# Flagellar assembly protein H: the antibody interface, position by position

The most distinctive residue of this site is a glutamate on one of the target's helices. It stands beside a second glutamate, and a single arginine from the antibody's heavy chain reaches it. The target is flagellar assembly protein H from Bacillota, a protein associated with the export machinery that builds the bacterial flagellum. The binder is an antibody Fv, a heavy and a light variable domain. Nothing on this page has been checked at the bench: structures and outcomes alike are computed predictions.

Target sequence: MERIQEEMVKMSQDERDRYLYLREAMAASDRVSQLQSAENRGRREGKEEGRKEGIYQGKILTQISMIQKKVKKNKNLEQIVDELEEPMEEIKPIYDQVKQHPDKTAEEIYNLINNE

Starting binder, heavy and light chains: VH: DVQLQESGPSLVKPSQTLSLTCSVTGDSVRYGLWSWIRKFPGNRLEYMGYVYLGKITSYNPSLKSRISITRDTSKNQYYLDLNSVTTEDTATYYCANLRYGYWGQGTLVTVSA VL: DIVLTQSPATLSVTPGNSVSLSCRASQSVSKHLHWYQQKSHESPRLLIKYASRSVSGIPSRFRGRGRGTRFRLSINSVETEDFGMYFCQQSSSSPLTFGGGTKLEIK

The predicted pose of the binder on its target:
Amino acid sequence: MERIQEEMVKMSQDERDRYLYLREAMAASDRVSQLQSAENRGRREGKEEGRKEGIYQGKILTQISMIQKKVKKNKNLEQIVDELEEPMEEIKPIYDQVKQHPDKTAEEIYNLINNE
Amino acid sequence: DVQLQESGPSLVKPSQTLSLTCSVTGDSVRYGLWSWIRKFPGNRLEYMGYVYLGKITSYNPSLKSRISITRDTSKNQYYLDLNSVTTEDTATYYCANLRYGYWGQGTLVTVSA
Amino acid sequence: DIVLTQSPATLSVTPGNSVSLSCRASQSVSKHLHWYQQKSHESPRLLIKYASRSVSGIPSRFRGRGRGTRFRLSINSVETEDFGMYFCQQSSSSPLTFGGGTKLEIK
Repeated sequence: MERIQEEMVKMSQDERDRYLYLREAMAASDRVSQLQSAENRGRREGKEEGRKEGIYQGKILTQISMIQKKVKKNKNLEQIVDELEEPMEEIKPIYDQVKQHPDKTAEEIYNLINNE
Repeated sequence: DVQLQESGPSLVKPSQTLSLTCSVTGDSVRYGLWSWIRKFPGNRLEYMGYVYLGKITSYNPSLKSRISITRDTSKNQYYLDLNSVTTEDTATYYCANLRYGYWGQGTLVTVSA
Repeated sequence: DIVLTQSPATLSVTPGNSVSLSCRASQSVSKHLHWYQQKSHESPRLLIKYASRSVSGIPSRFRGRGRGTRFRLSINSVETEDFGMYFCQQSSSSPLTFGGGTKLEIK
């Protein structure tokens, strides 16, 4: 403590000013680096969320399309669940929409079901 | 690495509404089918219902209009509301995504005067 | 509702021996039958899906078989960590239902 204070008293005003300037510049550089890291993180997270949504959408569109084909072949819900090897809970809501809308595309049905 | 965590009261009075929250990390409640299941004293498991695709819900007929399952994708949470509880609703409550075998740790809710 | 009846209710076994647990459905569930393990104070753990499909991270001593109304879970050379409750669950019909469980305990 006392040794440090003695060294600071020996510094000229210009030397103290330069020390304070450099310390502030380093803090500002750290803030810029933190902002850049947050921006890069936000961009990466947006790309990953879009990828996850696309994979999920593709899965559901495939299920809708497969259910549409089976309904056109006059298969009932229980038969469709068995042949697709998917849980009744995941198939039934899709099957119901396919039955109600025989003229809609798989994408149109997806948009009806996955609307929030 | 997906984690589900139930939260809410451990004690609820008869005739009131039991309200629980499931907080999900490592996956989004926007995707998939998100369920509530309860385990009664004596190890009997009962599937309560789910929320799926947008706002599609389905409930066990044994619970009729007493149950509501909702979600909030901005908080990455989904919820259970069970109205008009009785002592027979005393159970350990789990949130789960059964397709992937994800379960919360469970929370014991006791319904008592 | 599809009722799943598990038997026996309790099964006592010496570690190292093999066991077989039964699940019977009140109507056909095809292969839409899954097995869970639940130890004291833990959440259920998926062991077998679709009657016989393996689950990543589950020891190969757990094997399932069956179709329709009759299903079995086999555990070859039971280890001390295997004691606990076992449940079957069907996903063929709404609502999803669970069996009453079989307690596997040390003899």

Numbering runs sequentially along each chain as shown, so it does not follow an antibody numbering scheme.

The glutamate is target Glu90, and its neighbor is Glu89. In the starting model, heavy Arg99 in CDR-H3 forms salt bridges with target Glu86 and Glu90, although target Lys59 places a like charge nearby. Heavy Leu33, Tyr50 and Tyr52 also touch the glutamate pair. Heavy Leu53 lies in a greasier area made by target Tyr56, Ile60, Ile94 and Ile113. The light chain covers the stretch from Val81 to Glu89. Each candidate below is compared with the baseline, meaning the best design so far.

## The glutamate pair and its surroundings

If the binder is given heavy Arg99His/light Ser30Asn, it is predicted to bind the target worse, so the baseline stays. Heavy Arg99 loses its salt bridges to target Glu86 and Glu90, and His99 rests on Pro87 instead. In CDR-L1, light Ser30 gives up its hydrogen bond to Asp82, and Asn30 only grazes Glu78 and Asp82. Heavy Tyr31 also loses its hydrogen bond to Glu49. A likely reason is charge: histidine is mostly neutral near physiological pH and answers glutamates less well than arginine does.

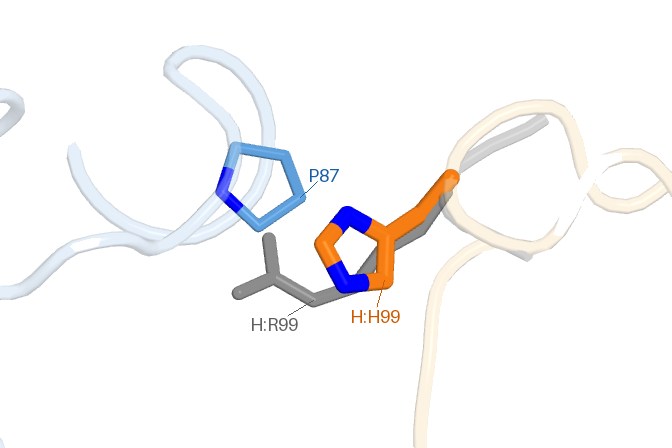
Heavy Arg99His in close-up, with the old binder laid onto the new pose: old side chain gray, new one orange, target Pro87 blue. Each close-up shows one of several predicted models, with close polar atoms joined by dashes; the text counts only contacts that most of the models share.

Binding-wise, the heavy Tyr31Ile/Leu33Lys/Lys55Arg variant is strongly impaired in the prediction, and the baseline is kept. Before the change, Tyr31 hydrogen-bonds to target Glu49 and packs against Glu53 and Tyr56, Leu33 lies against Glu89 and Glu90, and Lys55 in CDR-H2 touches Glu116. The model finds no trustworthy placement for the new binder, so there are no new contacts to interpret. Swapping greasy Leu33 for a charged lysine may be costly, but three mutations arrive together and none can be singled out.

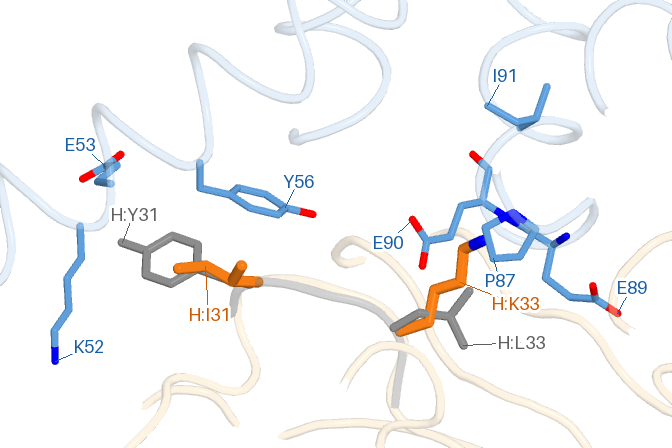
Heavy Tyr31Ile and Leu33Lys in close-up, with the variant laid onto the earlier design's pose and target Lys52, Glu53, Tyr56, Pro87, Glu89, Glu90 and Ile91 drawn.

The heavy Tyr50Asp/light Arg53Asn variant of the binder is predicted to keep its affinity, roughly matching the baseline, which is not replaced. Heavy Tyr50, in CDR-H2, loses its hydrogen bond to the backbone of target Glu89, and Asp50 merely grazes that residue. Light Arg53, in CDR-L2, gives up a salt bridge with Glu85, and Asn53 makes no lasting contact. Heavy Tyr47 now packs against Glu89, which may make up for part of the loss.

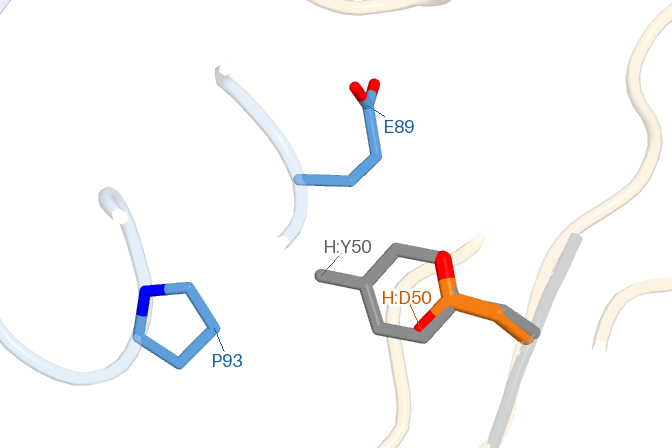
Heavy Tyr50Asp in close-up, with target Glu89 and Pro93 drawn.

Binding to the target is what is examined for the heavy Arg99Gly/light His32Leu variant, and the predicted result is a large loss relative to the baseline, which stays. Arg99 had its salt bridges to target Glu86 and Glu90. Light His32, in CDR-L1, had a hydrogen bond to the backbone of Val81 and packing on Val81, Glu85 and Glu86. The new pose is too uncertain to read. Glycine has no side chain with which to answer the glutamates, a plausible contributor, though the light-chain mutation may matter too.

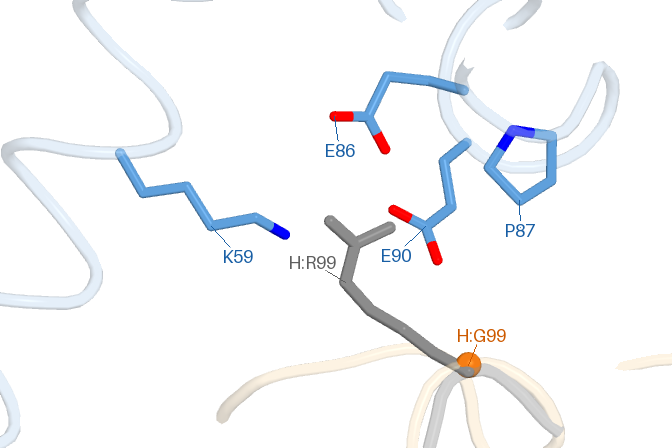
Heavy Arg99Gly in close-up, with the variant laid onto the earlier design's pose and target Lys59, Glu86, Pro87 and Glu90 drawn.

## CDR-H2 and the greasy groove

With heavy Tyr52Ile/Leu53Trp/light Tyr50Arg, the association of this binder with the target seems to deteriorate in the model, and the baseline is retained. Heavy Ile52 still packs on target Pro93 but loses Tyr52's hydrogen bond to the backbone of Glu90. Trp53 stays against Ile60, Ile94 and Ile113 and adds Tyr110 and Asn114, while leaving Tyr56. Light Arg50 only skims the acidic stretch where Tyr50 had bonded to the backbone of Glu85. The whole pose shifts, perhaps because tryptophan is much bulkier than leucine.

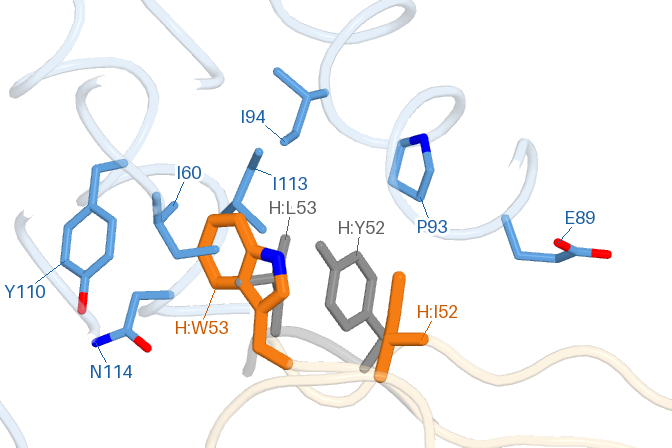
Heavy Leu53Trp and Tyr52Ile in close-up, with target Ile60, Glu89, Pro93, Ile94, Tyr110, Ile113 and Asn114 drawn.

Let's talk about heavy Leu33Ile/Ile56Val/Arg99Asn. It is expected to hurt binding to the target, so the baseline does not change. Ile33 still packs on target Glu89 and Glu90, and Val56 still packs on Pro93 and Ile113. The clear difference is at position 99, where both salt bridges vanish and Asn99 settles on Pro87. Heavy Tyr52 also loses its hydrogen bond to the backbone of Glu90. Asparagine carries no charge, which makes the lost salt bridges the likeliest cause, though not a proven one.

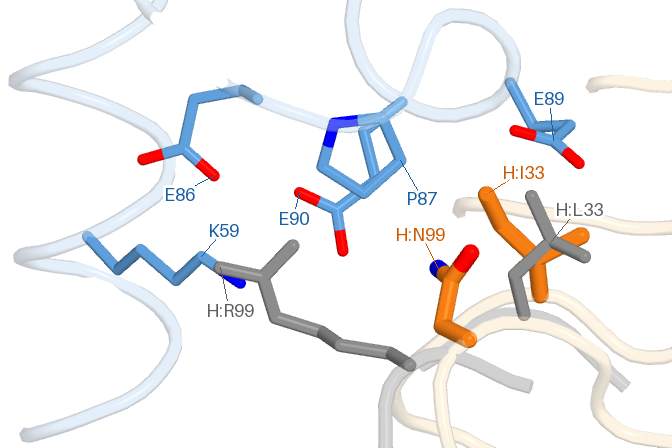
Heavy Arg99Asn and Leu33Ile in close-up, with target Lys59, Glu86, Pro87, Glu89 and Glu90 drawn.

## The CDR-H1 edge

If the binder is given heavy Tyr31Asn/Lys55Arg, it is predicted to bind the target better, and this variant becomes the baseline. Asn31 keeps its packing on target Tyr56 but gives up Tyr31's hydrogen bond to Glu49 and its contact with Glu53. Arg55 still packs on Glu116 and gains a hydrogen bond to that residue's backbone. The backbone of heavy Gly26 also bonds to Lys52. Arginine offers more hydrogen-bonding groups than lysine, which may help here, but the two mutations are not separated.

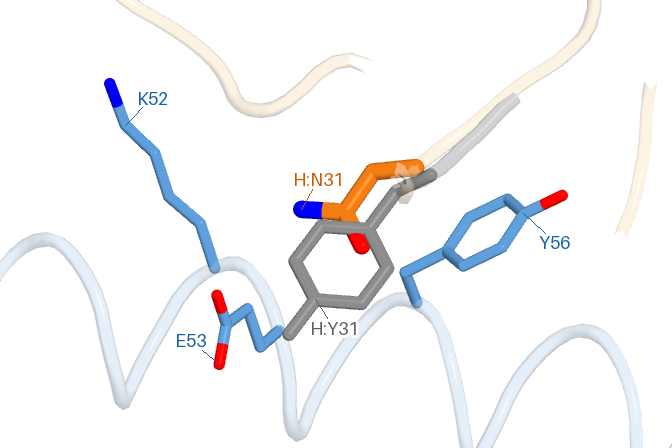
Heavy Tyr31Asn in close-up, with the old binder laid onto the new pose and target Lys52, Glu53 and Tyr56 drawn.

Binding-wise, the heavy Ser28Leu/Asn31Ile variant is improved in the prediction, and it becomes the new baseline. Ser28, in CDR-H1, had no lasting contact, whereas Leu28 lies against target Glu49 and Lys52. Ile31 keeps Tyr56 and adds packing on Lys52 and Glu53. Heavy Arg55 loses its packing on Glu116. The larger, greasier side chains probably cover more of the helix, including the carbon chains of its charged residues.

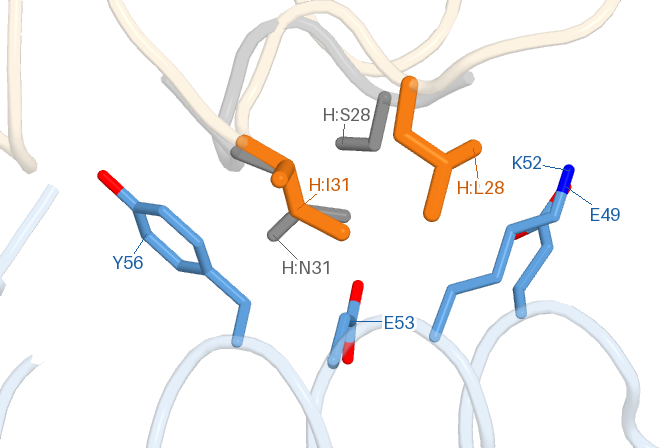
Heavy Asn31Ile and Ser28Leu in close-up, with target Glu49, Lys52, Glu53 and Tyr56 drawn.

## Between the glutamates and the light chain

The heavy Leu33Lys/Tyr52Leu variant of the binder loses a great deal of predicted affinity, and the baseline stands. Lys33 does form salt bridges with target Glu89 and Glu90. Leu52, however, only grazes Tyr56, where Tyr52 had packed on Glu90 and Pro93 and bonded to the backbone of Glu90. The pose moves, and heavy Tyr50 loses its contacts with Glu89. Leucine's side chain cannot form hydrogen bonds, which may explain part of the loss. The new salt bridges evidently do not rescue the model.

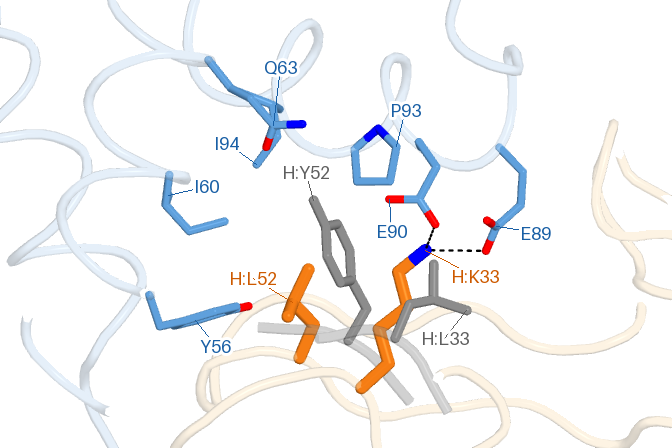
Heavy Tyr52Leu and Leu33Lys in close-up, with target Tyr56, Ile60, Gln63, Glu89, Glu90, Pro93 and Ile94 drawn.

Binding to the target is what is examined for the heavy Leu28Ser/light Leu96Tyr variant, and the predicted result is a large loss relative to the baseline, which is kept. Heavy Ser28 no longer touches target Glu49 or Lys52. Light Leu96, in CDR-L3, had packed on Glu89 and held it with a backbone hydrogen bond, while Tyr96 barely reaches it. The pose shifts, and heavy Arg71 gains a salt bridge with Glu116. Serine is too small and polar to replace leucine's packing, a probable part of the cause.

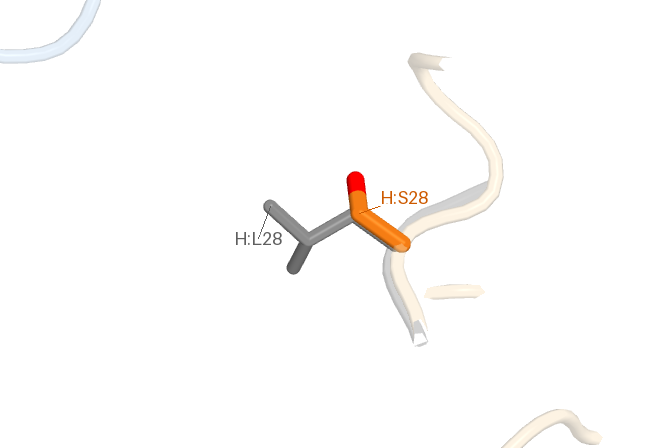
Heavy Leu28Ser in close-up, with the old binder laid onto the new pose; no target residue is close enough to be drawn.

With heavy Leu28Ser/Leu33Lys/light His32Asp, the association of this binder with the target seems to deteriorate severely in the model, and the baseline remains. Heavy Ser28 only brushes target Glu49, and Lys33 forms a salt bridge with Glu90. Light Asp32 has no lasting contact, where His32 had reached Val81, Glu85 and Glu86. The pose shifts again, and heavy Tyr50 and Tyr52 lose their hydrogen bonds to the backbones of Glu89 and Glu90. Aspartate shares the charge of the nearby glutamates, so its loss of contact is unsurprising, but the overall drop cannot be assigned to one mutation.

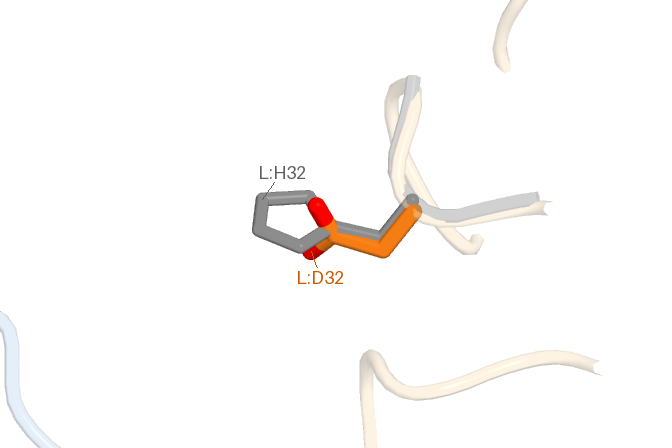
Light His32Asp in close-up, with the old binder laid onto the new pose; no target residue is close enough to be drawn.

Let's talk about heavy Arg30Tyr/light Ser91Tyr. It is predicted to hurt binding to the target badly, and the baseline holds. Heavy Arg30, in CDR-H1, had salt bridges with target Glu49 and Glu53. Light Ser91, in CDR-L3, had packed on Pro87 and shared a backbone-to-backbone hydrogen bond with Met88. No reliable pose emerges for the variant. Tyrosine cannot replace arginine's positive charge, which may contribute, but the bulkier light-chain residue is an equally open suspect.

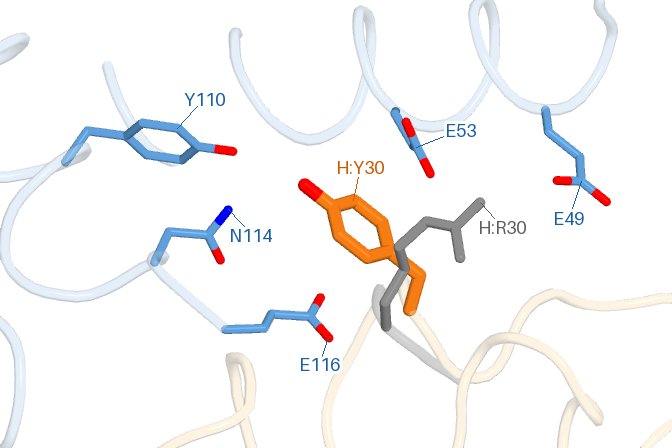
Heavy Arg30Tyr in close-up, with the variant laid onto the earlier design's pose and target Glu49, Glu53, Tyr110, Asn114 and Glu116 drawn.

## Light-chain loops and the groove again

If the binder is given light Tyr50Gln/Ser93Ile, it is predicted to bind the target about equally well, so the baseline is not replaced. Gln50 loses Tyr50's packing on target Glu85 and its hydrogen bond to that residue's backbone. Ile93 makes no lasting contact, and Ser93 had hardly touched Met88. Light Ser30 and His32 lose hydrogen bonds as well, while heavy Arg55 regains packing on Glu116. These light-chain contacts may simply contribute little.

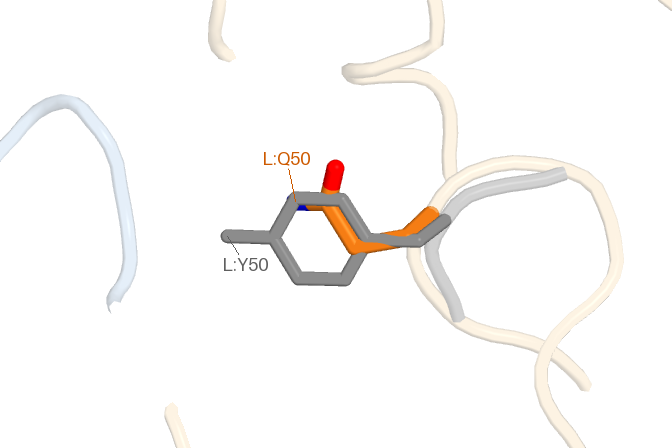
Light Tyr50Gln in close-up, with the old binder laid onto the new pose; no target residue is close enough to be drawn.

Binding-wise, the heavy Leu53Pro/light Arg53His variant is impaired in the prediction, and the baseline stays. Heavy Leu53 had packed on target Tyr56, Ile60 and Ile113, but Pro53 touches only Asn114. Light His53 grazes Glu85 in place of Arg53's salt bridge. Heavy Tyr52 also loses its contacts with Glu90. Proline is smaller and more rigid than leucine and probably fills the groove poorly.

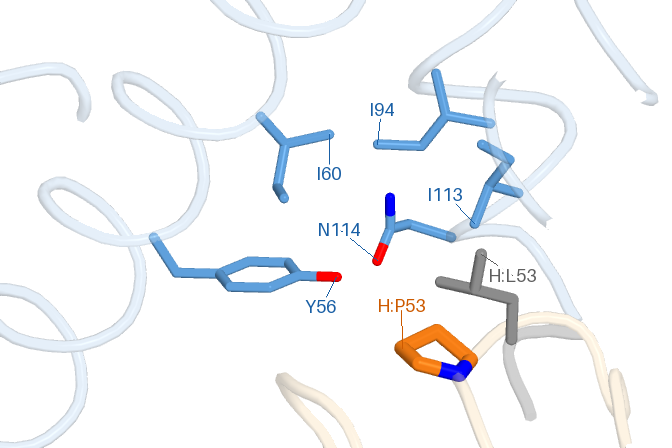
Heavy Leu53Pro in close-up, with target Tyr56, Ile60, Ile94, Ile113 and Asn114 drawn.

The heavy Leu28Ser/light His32Asp/Leu96Tyr variant of the binder gains predicted affinity and becomes the new baseline. Light Asp32 has no lasting contact, and Tyr96 only grazes target Glu89. The pose shifts: heavy Ser28 and Arg30 pack on Tyr56, Ile31 reaches Ile60, and the backbone of Leu53 bonds to Asn114. The earlier pairing of Leu28Ser with Leu96Tyr was far worse than the same baseline, so adding His32Asp accounts for the reversal in that setting. Repulsion between aspartate and the target's glutamates might favor the shifted pose, but the contacts do not settle it.

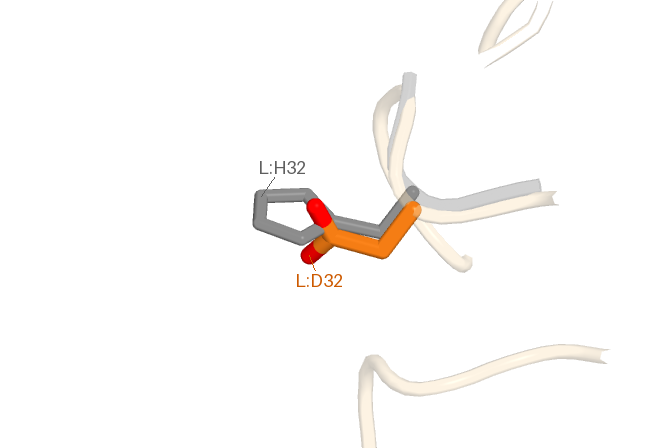
Light His32Asp in close-up, with the old binder laid onto the new pose; no target residue is close enough to be drawn.

Binding to the target is what is examined for the heavy Leu33Lys/light Ser92Asn variant, and the predicted result is a large loss relative to the baseline, which is unchanged. Leu33 had packed on target Glu89 and Glu90, and light Ser92 had no lasting contact. The new pose cannot be trusted. Because Ser92 was idle, suspicion falls mainly on Lys33, perhaps because burying a charge is costly, though the pair is not separated.

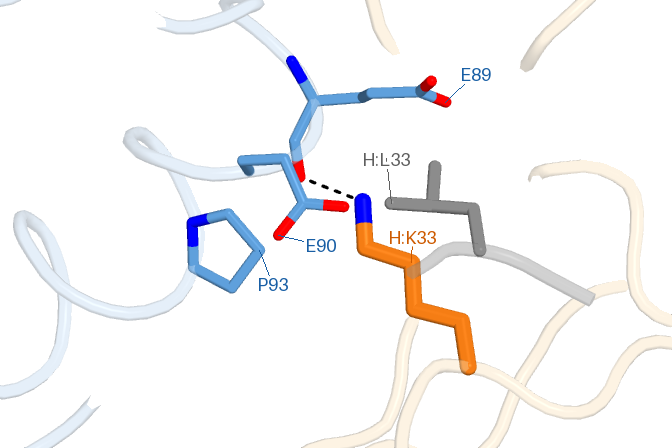
Heavy Leu33Lys in close-up, with target Glu89, Glu90 and Pro93 drawn.

## The final complex

The overall best is the heavy Leu28Ser/light His32Asp/Leu96Tyr candidate. Relative to the start, it carries heavy Tyr31Ile and Lys55Arg plus light His32Asp and Leu96Tyr; heavy position 28 is back to serine. It is predicted to be far better than the starting design, with a confident modelled interface.

Final binder, heavy and light chains: VH: DVQLQESGPSLVKPSQTLSLTCSVTGDSVRIGLWSWIRKFPGNRLEYMGYVYLGRITSYNPSLKSRISITRDTSKNQYYLDLNSVTTEDTATYYCANLRYGYWGQGTLVTVSA VL: DIVLTQSPATLSVTPGNSVSLSCRASQSVSKDLHWYQQKSHESPRLLIKYASRSVSGIPSRFRGRGRGTRFRLSINSVETEDFGMYFCQQSSSSPYTFGGGTKLEIK

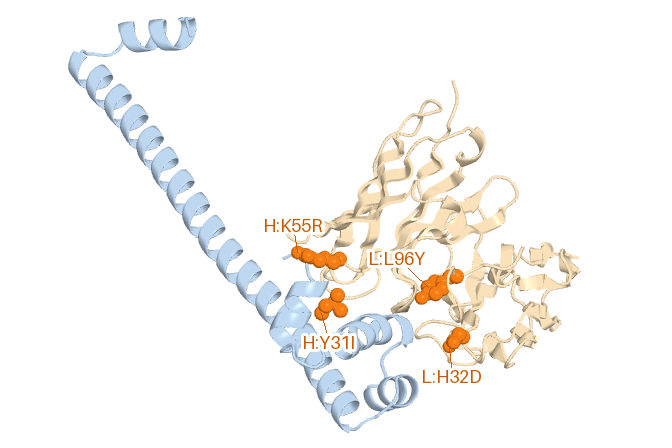
The whole final complex, target pale blue and binder pale orange, with the side chains that differ from the start as orange spheres.

## What this target wants from a binder

The predictions favor a binder led by its heavy chain, which makes all the steady contacts in the final model. Position 99 wants arginine, facing target Glu86 and Glu90: histidine, asparagine and glycine all appear in weaker candidates, though never alone. Position 33 wants a greasy side chain. Isoleucine keeps leucine's contacts, while lysine appears only in candidates that fall far behind, even when it forms salt bridges.

Position 52 favors tyrosine, which packs on Pro93 and bonds to the backbone of Glu90; isoleucine and leucine lose that bond. Position 53 favors leucine in the groove of Ile60, Ile94 and Ile113, with tryptophan and proline both found in weaker designs. Isoleucine at 31 and arginine at 55 suit the final model, where they meet Tyr56, Lys59 and Ile60, and Ile113 to Asn115, respectively. Both also appear in a failed combination with Lys33, so they depend on their company. Arg30 is best kept, with some doubt, since its only replacement came with a second mutation.

The light chain looks more forgiving at positions 50 and 53, where losing contacts can leave the prediction level. Its position 32 matters through context: aspartate helps alongside heavy Ser28 and light Tyr96, but does not save a design carrying Lys33. The main things to avoid are a charge at heavy 33, a neutral residue at heavy 99, and a poor fit at heavy 53.